# Side-chain edits to a minibinder against ParE

A phenylalanine, the second of an adjacent pair in a loop, lay at the middle of this site on the plasmid stabilization system protein ParE from Globicatella sulfidifaciens. To one side was a helix near the N-terminus, and to the other a stretch of loop rich in basic residues.

Target sequence: MPVQSLILFTRRLEKCKIQISSRAEQDIYEIYSFIISKNNASVIGKRLIEKIQSAIISLEFFPYRHKRLNSAFQFGVEIRIMPVHKYLIFYYIDKTKRIVYIIRVLYHKRDYLDELQIEKR

Starting minibinder, 92 residues: MSKEERRRRAQERAERIAKEEFGVDSNFIGNVALSLLLKLGGSRSPEVREALERLYEALQNYSEADSDDDDDAYYENKLALAEAAKEVKAAL

Predicted complex (target, then binder):
């Protein structure tokens, strides 16, 4: 049995570093807090956070596998969106440094707009 | 046949495979593929290894297609990725 297919596969997995912004960390905390406050569902909240964290870590490999946001981008970076259940992870990639920058973790866009209205008090 | 109809057929087939074989929406097929590569990358079965090589190539192509804004390539590569993931499952 040739071992080189396994070795070649492992060597072909280029690993990116993950950097999570302070705002994205706060987003994740707010998601957790919202879920446990609504139904005392700490087990459900913990599992969701674990899935979000695992999804973020998975971007170490093949981070270009998710679609770009189609809108024009003012800062010259291409934001990509990874869906995880009812949440969207927004990130961009520095190809030269091989770093994936996690920008935001948001409920899908309808609930995001409602949250902004609450903040406008 | 129009480009738009070809994209729709590819998307519909990819969605069917993702749902029937993996219980997910087709937007998650890249995550499924990565999970299969990581979980099964140590397999010594020649059939699994051959399927994993095709899966790796399909995931690479799918990841690269979006950079050119070629919608036809994107949907065709998404379908090819779903089919490669199905082949890995069938080889188990």
């Amino acid at each position: 049995m040739p071992v080189q297919s396994l070795i070649l596969f492992t060597r072909r997995l280029e690993k990116c570093k993950i950097q999570i912004s302070s705002r994205a960390e706060q987003d994740i905390y707010e998601i957790y807090s919202f879920i446990i406050s609504k139904n005392n569902a700490s087990v459900i909240g913990k599992r969701l956070i674990e899935k979000i964290q695992s999804a973020i870590i998975s971007l170490e490999f093949f981070p270009y596998r998710h679609k770009r946001l189609n809108s024009a981008f003012q800062f010259g970076v291409e934001i990509r969106i990874m869906p995880v259940h009812k949440y969207l992870i927004f990130y961009y990639i520095d190809k030269t440094k091989r770093i994936v920058y996690i920008i935001r973790v948001l409920y899908h866009k309808r609930d995001y707009l409602d949250e902004l209205q609450i903040e406008k008090r | 046949m129009s480009k738009e109809e070809r994209r729709r057929r590819a998307q519909e087939r990819a969605e069917r495979i993702a749902k029937e074989e993996f219980g997910v929406d087709s937007n998650f097929i890249g995550n499924v593929a990565l999970s299969l590569l990581l979980k099964l990358g140590g397999s010594r079965s020649p059939e699994v290894r051959e399927a994993l090589e095709r899966l790796y190539e399909a995931l690479q192509n799918y990841s690269e297609a979006d950079s050119d804004d070629d919608d036809d390539a994107y949907y065709e590569n998404k379908l090819a990725l779903a089919e490669a993931a199905k082949e890995v499952k069938a080889a188990l």

That central residue, the target's Phe62, met the binder's Leu34 from helix 2 and Tyr56 and Leu59 from helix 3. Each round edited the template, meaning the best design so far, and was compared with it. All structures and binding changes here came from computational prediction rather than experiment.

## Round 1: p.Leu34Val

The edit p.Leu34Val ranked about level with the template and was not kept. Leucine had rested against the target's Phe61 and Phe62, whereas the shorter valine reached only Phe61. The binder shifted: its Ser63 moved from the target's Tyr64 to Phe62, perhaps compensating, and its Asn31 lost a hydrogen bond to the target's His66.

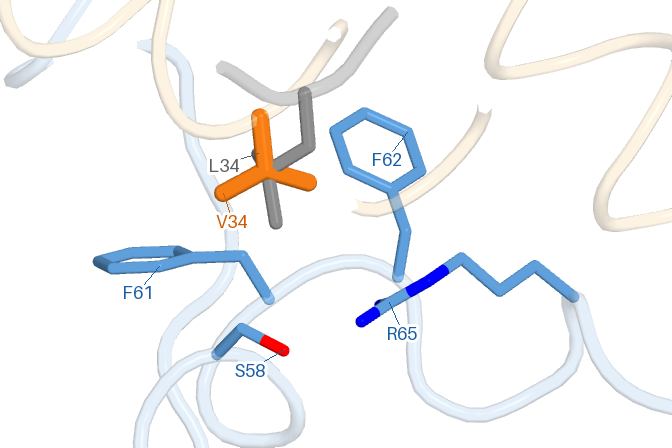
The p.Leu34Val edit, old side chain gray and new orange, with the target's Ser58, Phe61, Phe62 and Arg65 in blue. These views use one predicted model apiece and draw its polar contacts as dashes; the discussion ignores those that don't recur across predictions.

## Round 2: p.Tyr62Gln

With p.Tyr62Gln, the design ranked worse. The binder's Tyr62, in helix 3, had lain against the target's Arg65 and hydrogen-bonded to its backbone. The variant had no reliable placement. Glutamine can form hydrogen bonds too, so the missing feature may have been the ring's broad face.

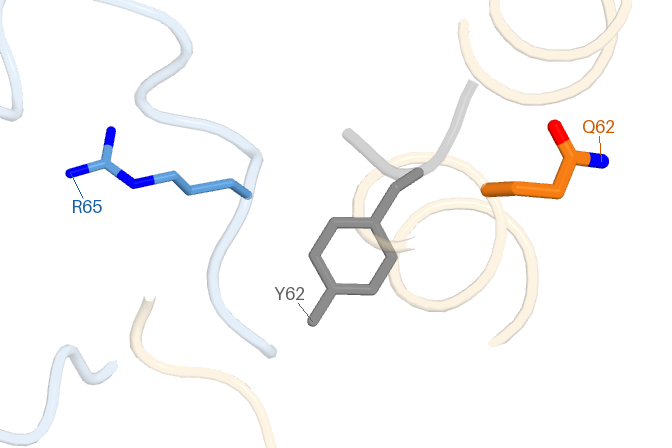
The p.Tyr62Gln variant, overlaid on the template's pose, beside the target's Arg65.

## Round 3: p.Leu59Asn

The edit p.Leu59Asn was predicted to diminish binding sharply. Leu59 had pressed against the target's Phe62, and without it no convincing complex emerged. A polar amide was probably a poor replacement for hydrocarbon beside that ring.

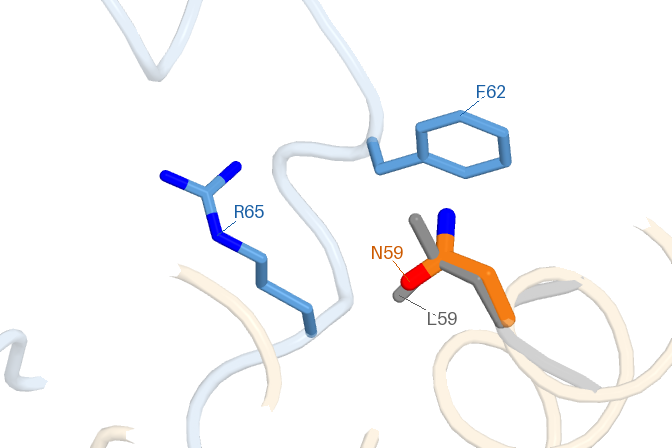
The p.Leu59Asn variant, overlaid on the template's pose, near the target's Phe62 and Arg65.

## Round 4: p.Tyr56Lys

Introducing p.Tyr56Lys made the design rank far worse. Tyr56 had spanned the target's Arg12, Leu13 and Phe62 and hydrogen-bonded to the Arg12 backbone. The lysine variant's position was uncertain, plausibly because a flexible, charged chain could not cover that patch as a ring did.

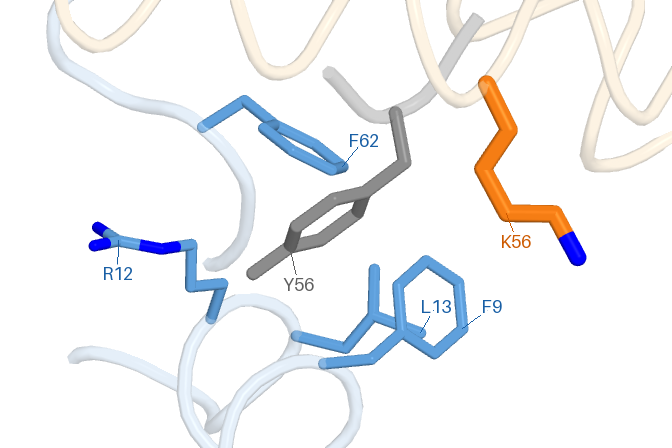
The p.Tyr56Lys edit with the target's Phe9, Arg12, Leu13 and Phe62.

## Round 5: p.Tyr56Arg

For p.Tyr56Arg, the prediction was greatly diminished binding, with no dependable binding geometry. Arginine has a flat end group, but it would bring positive charge beside the target's Arg12 while removing the aromatic surface that met Leu13 and Phe62.

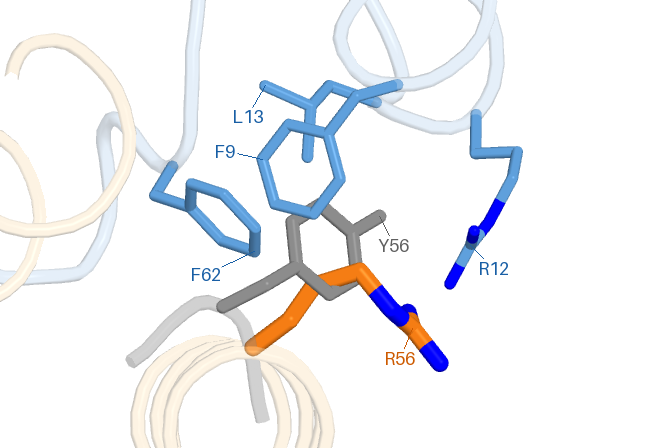
The p.Tyr56Arg edit with the target's Phe9, Arg12, Leu13 and Phe62.

## Round 6: p.Arg44Ile and p.Leu59Ile

Together, p.Arg44Ile and p.Leu59Ile ranked far worse, and the binder could not be placed reliably. Its loop residue Arg44 had only grazed the target's Met1, while Leu59 contacted Phe62. Isoleucine branches closer to the backbone and may have fitted that ring poorly, although the two edits' effects could not be separated.

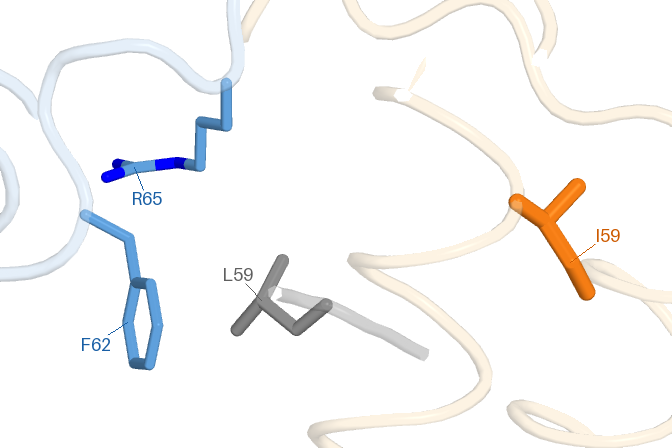
The p.Leu59Ile edit, overlaid on the template's pose, near the target's Phe62 and Arg65.

## Round 7: p.Gly30Glu and p.Tyr56Met

The pair p.Gly30Glu and p.Tyr56Met was predicted to diminish binding heavily and left the arrangement unresolved. Gly30, in helix 2, had just brushed the target's Arg65. Glutamate added bulk there, while methionine removed the ring and hydroxyl of Tyr56. Either could have been responsible.

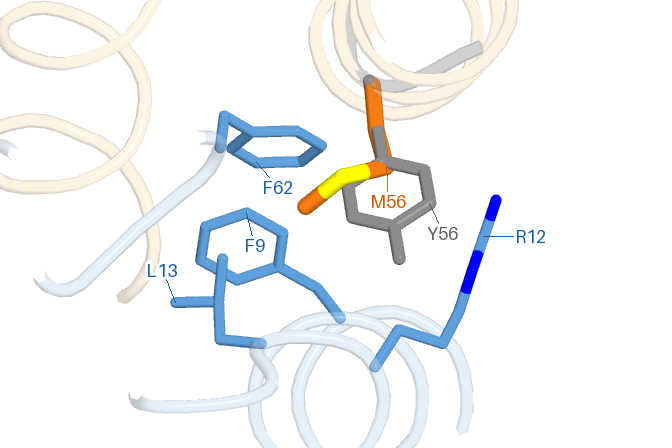
The p.Tyr56Met edit, overlaid on the template's pose, with the target's Phe9, Arg12, Leu13 and Phe62.

## Round 8: p.Leu34Ile and p.Glu53Lys

Combining p.Leu34Ile with p.Glu53Lys ranked worse and gave no trustworthy complex. The first edit reshaped the side chain facing the target's Phe61 and Phe62. The second reversed the charge of a helix 3 residue that had formed a salt bridge with the target's Arg12. Repulsion was plausible, but neither edit was tested alone.

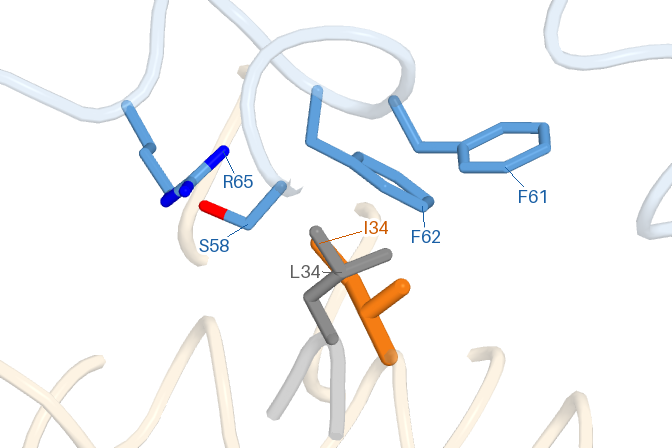
The p.Leu34Ile edit with the target's Ser58, Phe61, Phe62 and Arg65.

## Round 9: p.Asp66Asn

The edit p.Asp66Asn was predicted to boost binding greatly and became the template. Asp66, late in helix 3, had engaged the target's Arg68 through a salt bridge and its own backbone. Asn66 instead hydrogen-bonded to the backbone of the target's Tyr64 and Arg65, while its own backbone bonded to Arg80. An amide can donate hydrogen bonds as well as accept them, which probably suited this loop better than a carboxylate.

Nearby, the binder's Ser67 gained contact with the target's Tyr64, and its Asp71 formed a salt bridge with the target's Lys67.

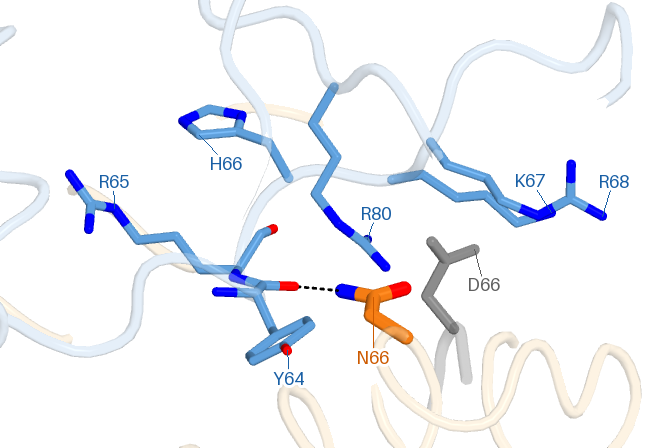
The p.Asp66Asn edit with the target's Tyr64, Arg65, Arg68 and Arg80.

## Round 10: p.Asn31Ser and p.Tyr56Phe

A design carrying p.Asn31Ser and p.Tyr56Phe ranked worse than the new template. In helix 2, Asn31 had hydrogen-bonded to the target's Arg65 and His66, but serine reached only Arg65. Phe56 kept tyrosine's contacts with the target's Phe9, Arg12, Leu13 and Phe62. The lost His66 bond was the visible difference, though the missing hydroxyl may also have mattered.

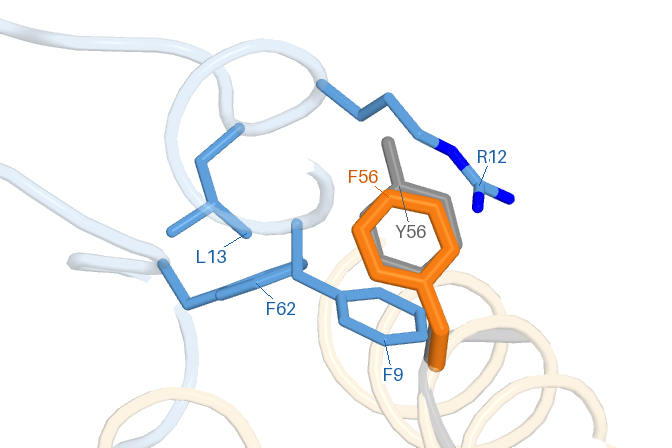
The p.Tyr56Phe edit with the target's Phe9, Arg12, Leu13 and Phe62.

## Round 11: p.Ser63Thr

With p.Ser63Thr, predicted binding diminished steeply. Ser63, in helix 3, had touched the target's Tyr64, whereas threonine made no lasting contact. The binder moved, losing the bond from Asn66 to the target's Arg65 backbone and the salt bridge from Asp71 to the target's Lys67. A branch so near the helix backbone may have disturbed the fit.

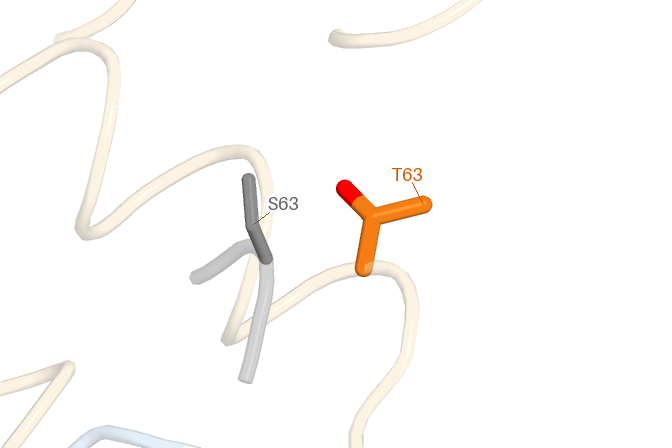
The p.Ser63Thr edit, with the old binder overlaid on the new pose and no target residue near enough to show.

## Round 12: p.Ser35Lys

The edit p.Ser35Lys left predicted binding essentially unchanged and was not retained. Neither side chain at this helix 2 position consistently met the target, so the added charge apparently had no partner there.

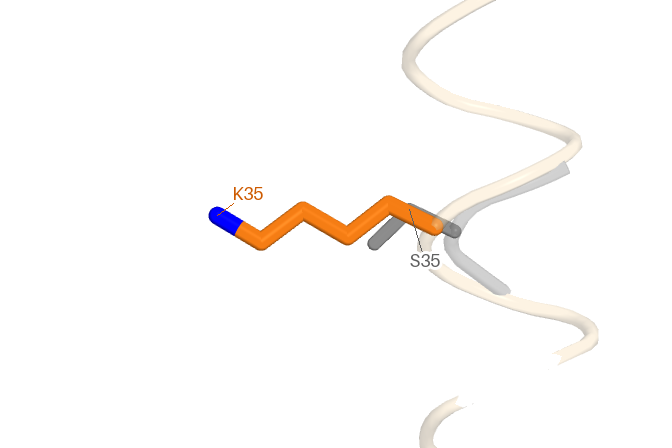
The p.Ser35Lys edit, with no target residue near enough to show.

## Round 13: p.Ser63Asn and p.Ser67Arg

The combination of p.Ser63Asn and p.Ser67Arg ranked better, and both edits entered the template. Where Ser63 had touched only the target's Tyr64, asparagine also met Phe62 and hydrogen-bonded to the Tyr64 and Arg65 backbone. Arg67 kept serine's contact with Tyr64 but sat near the like charge of the target's Lys95.

Elsewhere, the binder's Arg49 reached the target's Leu6, and its Asp71 lost the salt bridge. The new backbone bonds offered a likely explanation, but neither edit could be credited alone.

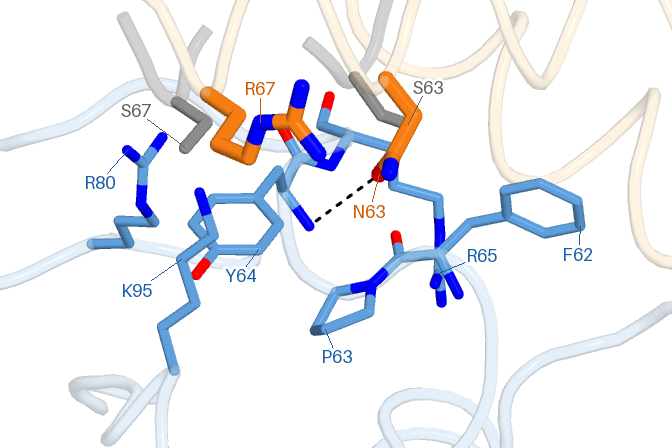
The p.Ser63Asn and p.Ser67Arg edits with the target's Phe62, Tyr64, Arg65 and Lys95.

## Round 14: p.Tyr56Phe

On its own, p.Tyr56Phe ranked far worse. The ring still met the target's Phe9, Arg12, Leu13 and Phe62, but the hydrogen bond that tyrosine made to the Arg12 backbone in this template disappeared. The binder's Arg49 also left the target's Leu6, while its Arg67 gained contact with Lys95. The hydroxyl appeared important in this setting.

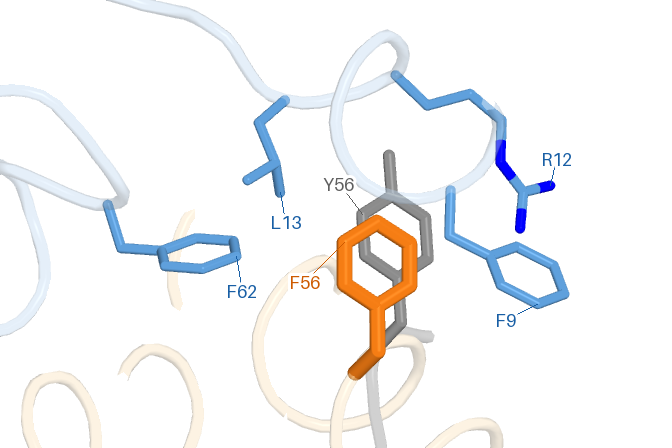
The p.Tyr56Phe edit with the target's Phe9, Arg12, Leu13 and Phe62.

## Round 15: p.Glu53Val and p.Asp69Glu

Pairing p.Glu53Val with p.Asp69Glu was predicted to diminish binding. Val53 still touched the target's Phe9 but gave up the salt bridge to Arg12. Glu69, in a binder loop, kept aspartate's salt bridge to the target's Arg68 but approached the like charge of Glu78. Either change could have been costly.

The binder's Leu37 and Leu52 also lost contact with Phe9. Its Arg49 moved from the target's Leu6 to Val3, and its Gly41 gained a backbone-to-backbone bond with Leu6.

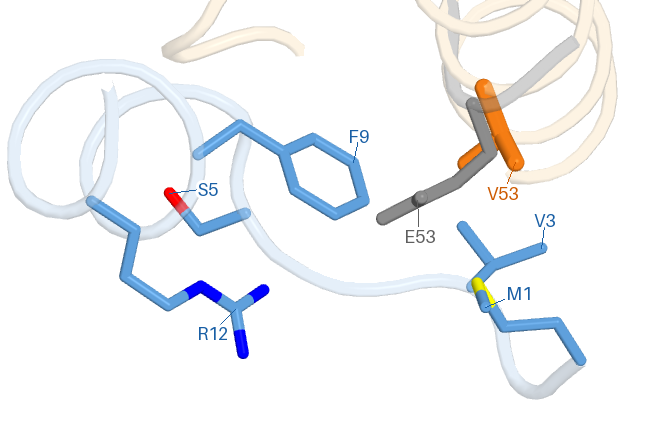
The p.Glu53Val edit with the target's Val3, Ser5, Phe9 and Arg12.

## Round 16: p.Leu34Val

Applied to this template, p.Leu34Val ranked worse. Valine now touched the target's Arg65 and neither Phe61 nor Phe62. In round 1 it had retained Phe61 as the binder shifted, which may explain why the same edit was tolerated then.

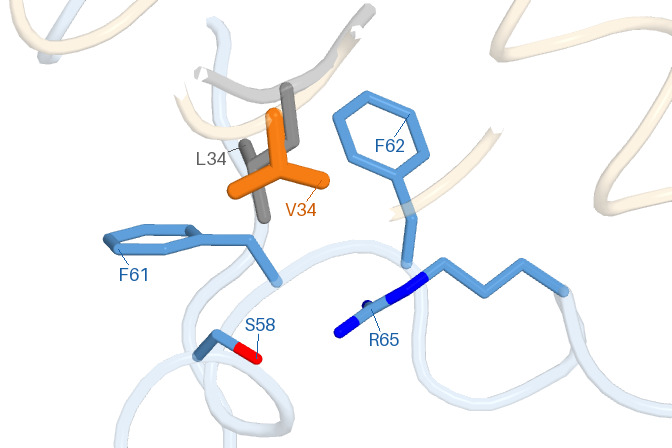
The p.Leu34Val edit with the target's Ser58, Phe61, Phe62 and Arg65.

## Round 17: p.Asn31Asp and p.Glu47Lys

The edits p.Asn31Asp and p.Glu47Lys were predicted to boost binding and were carried forward. Asp31 kept the hydrogen bond to the target's His66 and lay against Arg65, forming a salt bridge where asparagine had made a hydrogen bond. Position 47, in helix 3, stayed clear of the target before and after, and the binder's Arg49 lost contact with Leu6. Charge pairing was the likelier explanation, though it was not isolated.

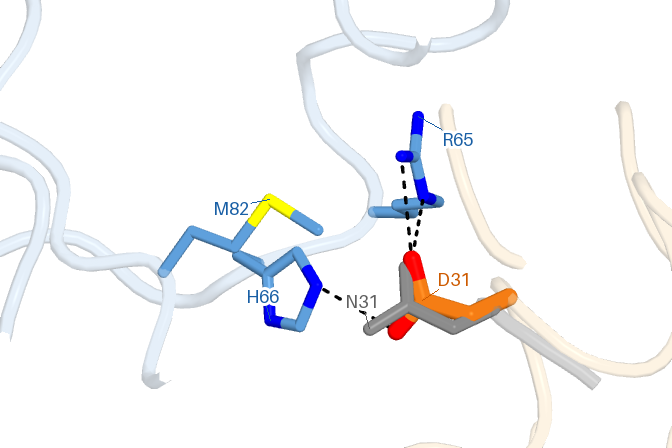
The p.Asn31Asp edit with the target's Arg65, His66 and Met82.

## Round 18: p.Gly41Ala and p.Tyr56Phe

With p.Gly41Ala and p.Tyr56Phe, the ranking stayed about the same, so the template stood. Gly41, in helix 2, had only skimmed the target's Leu6 and Phe9, whereas alanine settled against Phe9. Phe56 preserved the ring contacts, and tyrosine in this template had shown no bond to the Arg12 backbone. The hydroxyl may have mattered less here, or alanine may have offset its loss.

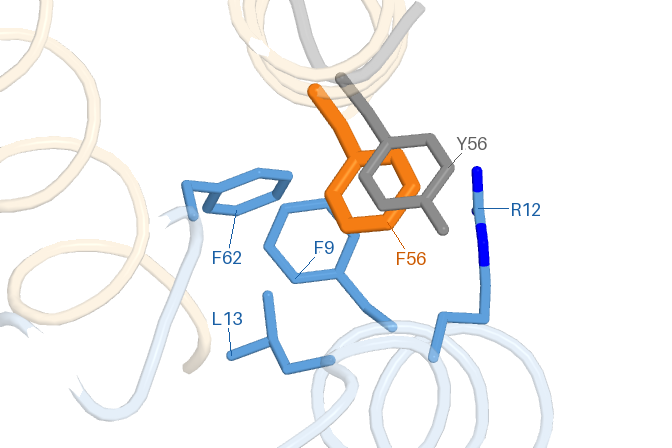
The p.Tyr56Phe edit with the target's Phe9, Arg12, Leu13 and Phe62.

## The resulting design and what ParE favored

The best design came from round 17 and carried p.Asn31Asp, p.Glu47Lys, p.Ser63Asn, p.Asp66Asn and p.Ser67Arg. It ranked far better than the start, with a confidently predicted interface.

Final sequence: MSKEERRRRAQERAERIAKEEFGVDSNFIGDVALSLLLKLGGSRSPKVREALERLYEALQNYNEANRDDDDDAYYENKLALAEAAKEVKAAL

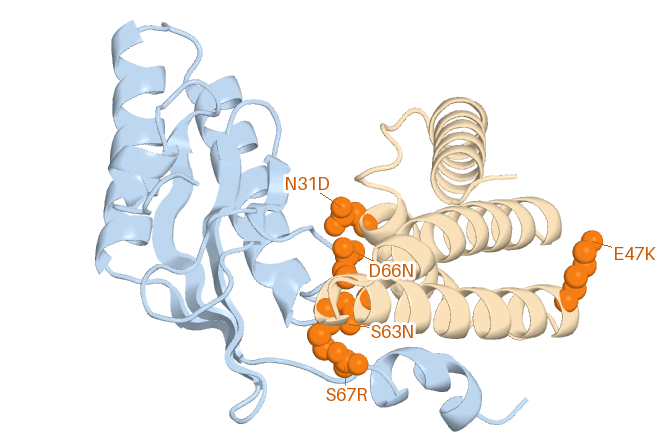
The final complex, with the target pale blue, the binder pale orange and side chains that differ from the start as orange spheres.

The predictions favored a nonpolar core, with binder leucines at 34 and 59 against the target's Phe61–Phe62 pair and Tyr56 spanning Phe9, Arg12, Leu13 and Phe62. Phenylalanine at 56 held level only alongside Ala41, and every design without an aromatic ring there ranked far worse. The binder's Leu37, Leu38, Leu52 and Phe28 added contacts but were never edited.

Along the target's Tyr64–Arg65 loop, the predictions favored amides able to bond to backbone: clearly Asn66, and probably Asn63. The binder's Tyr62 was preferred to glutamine against Arg65. Acids appeared useful at binder position 31, facing Arg65, and at 53, facing Arg12, although both were changed only in paired edits.

The predictions argued against positive charge at binder position 56, asparagine at 59, threonine at 63 and shortening Leu34. They also argued against matching every target arginine with an acid, since the one large gain traded a salt bridge for hydrogen bonds to the target's backbone.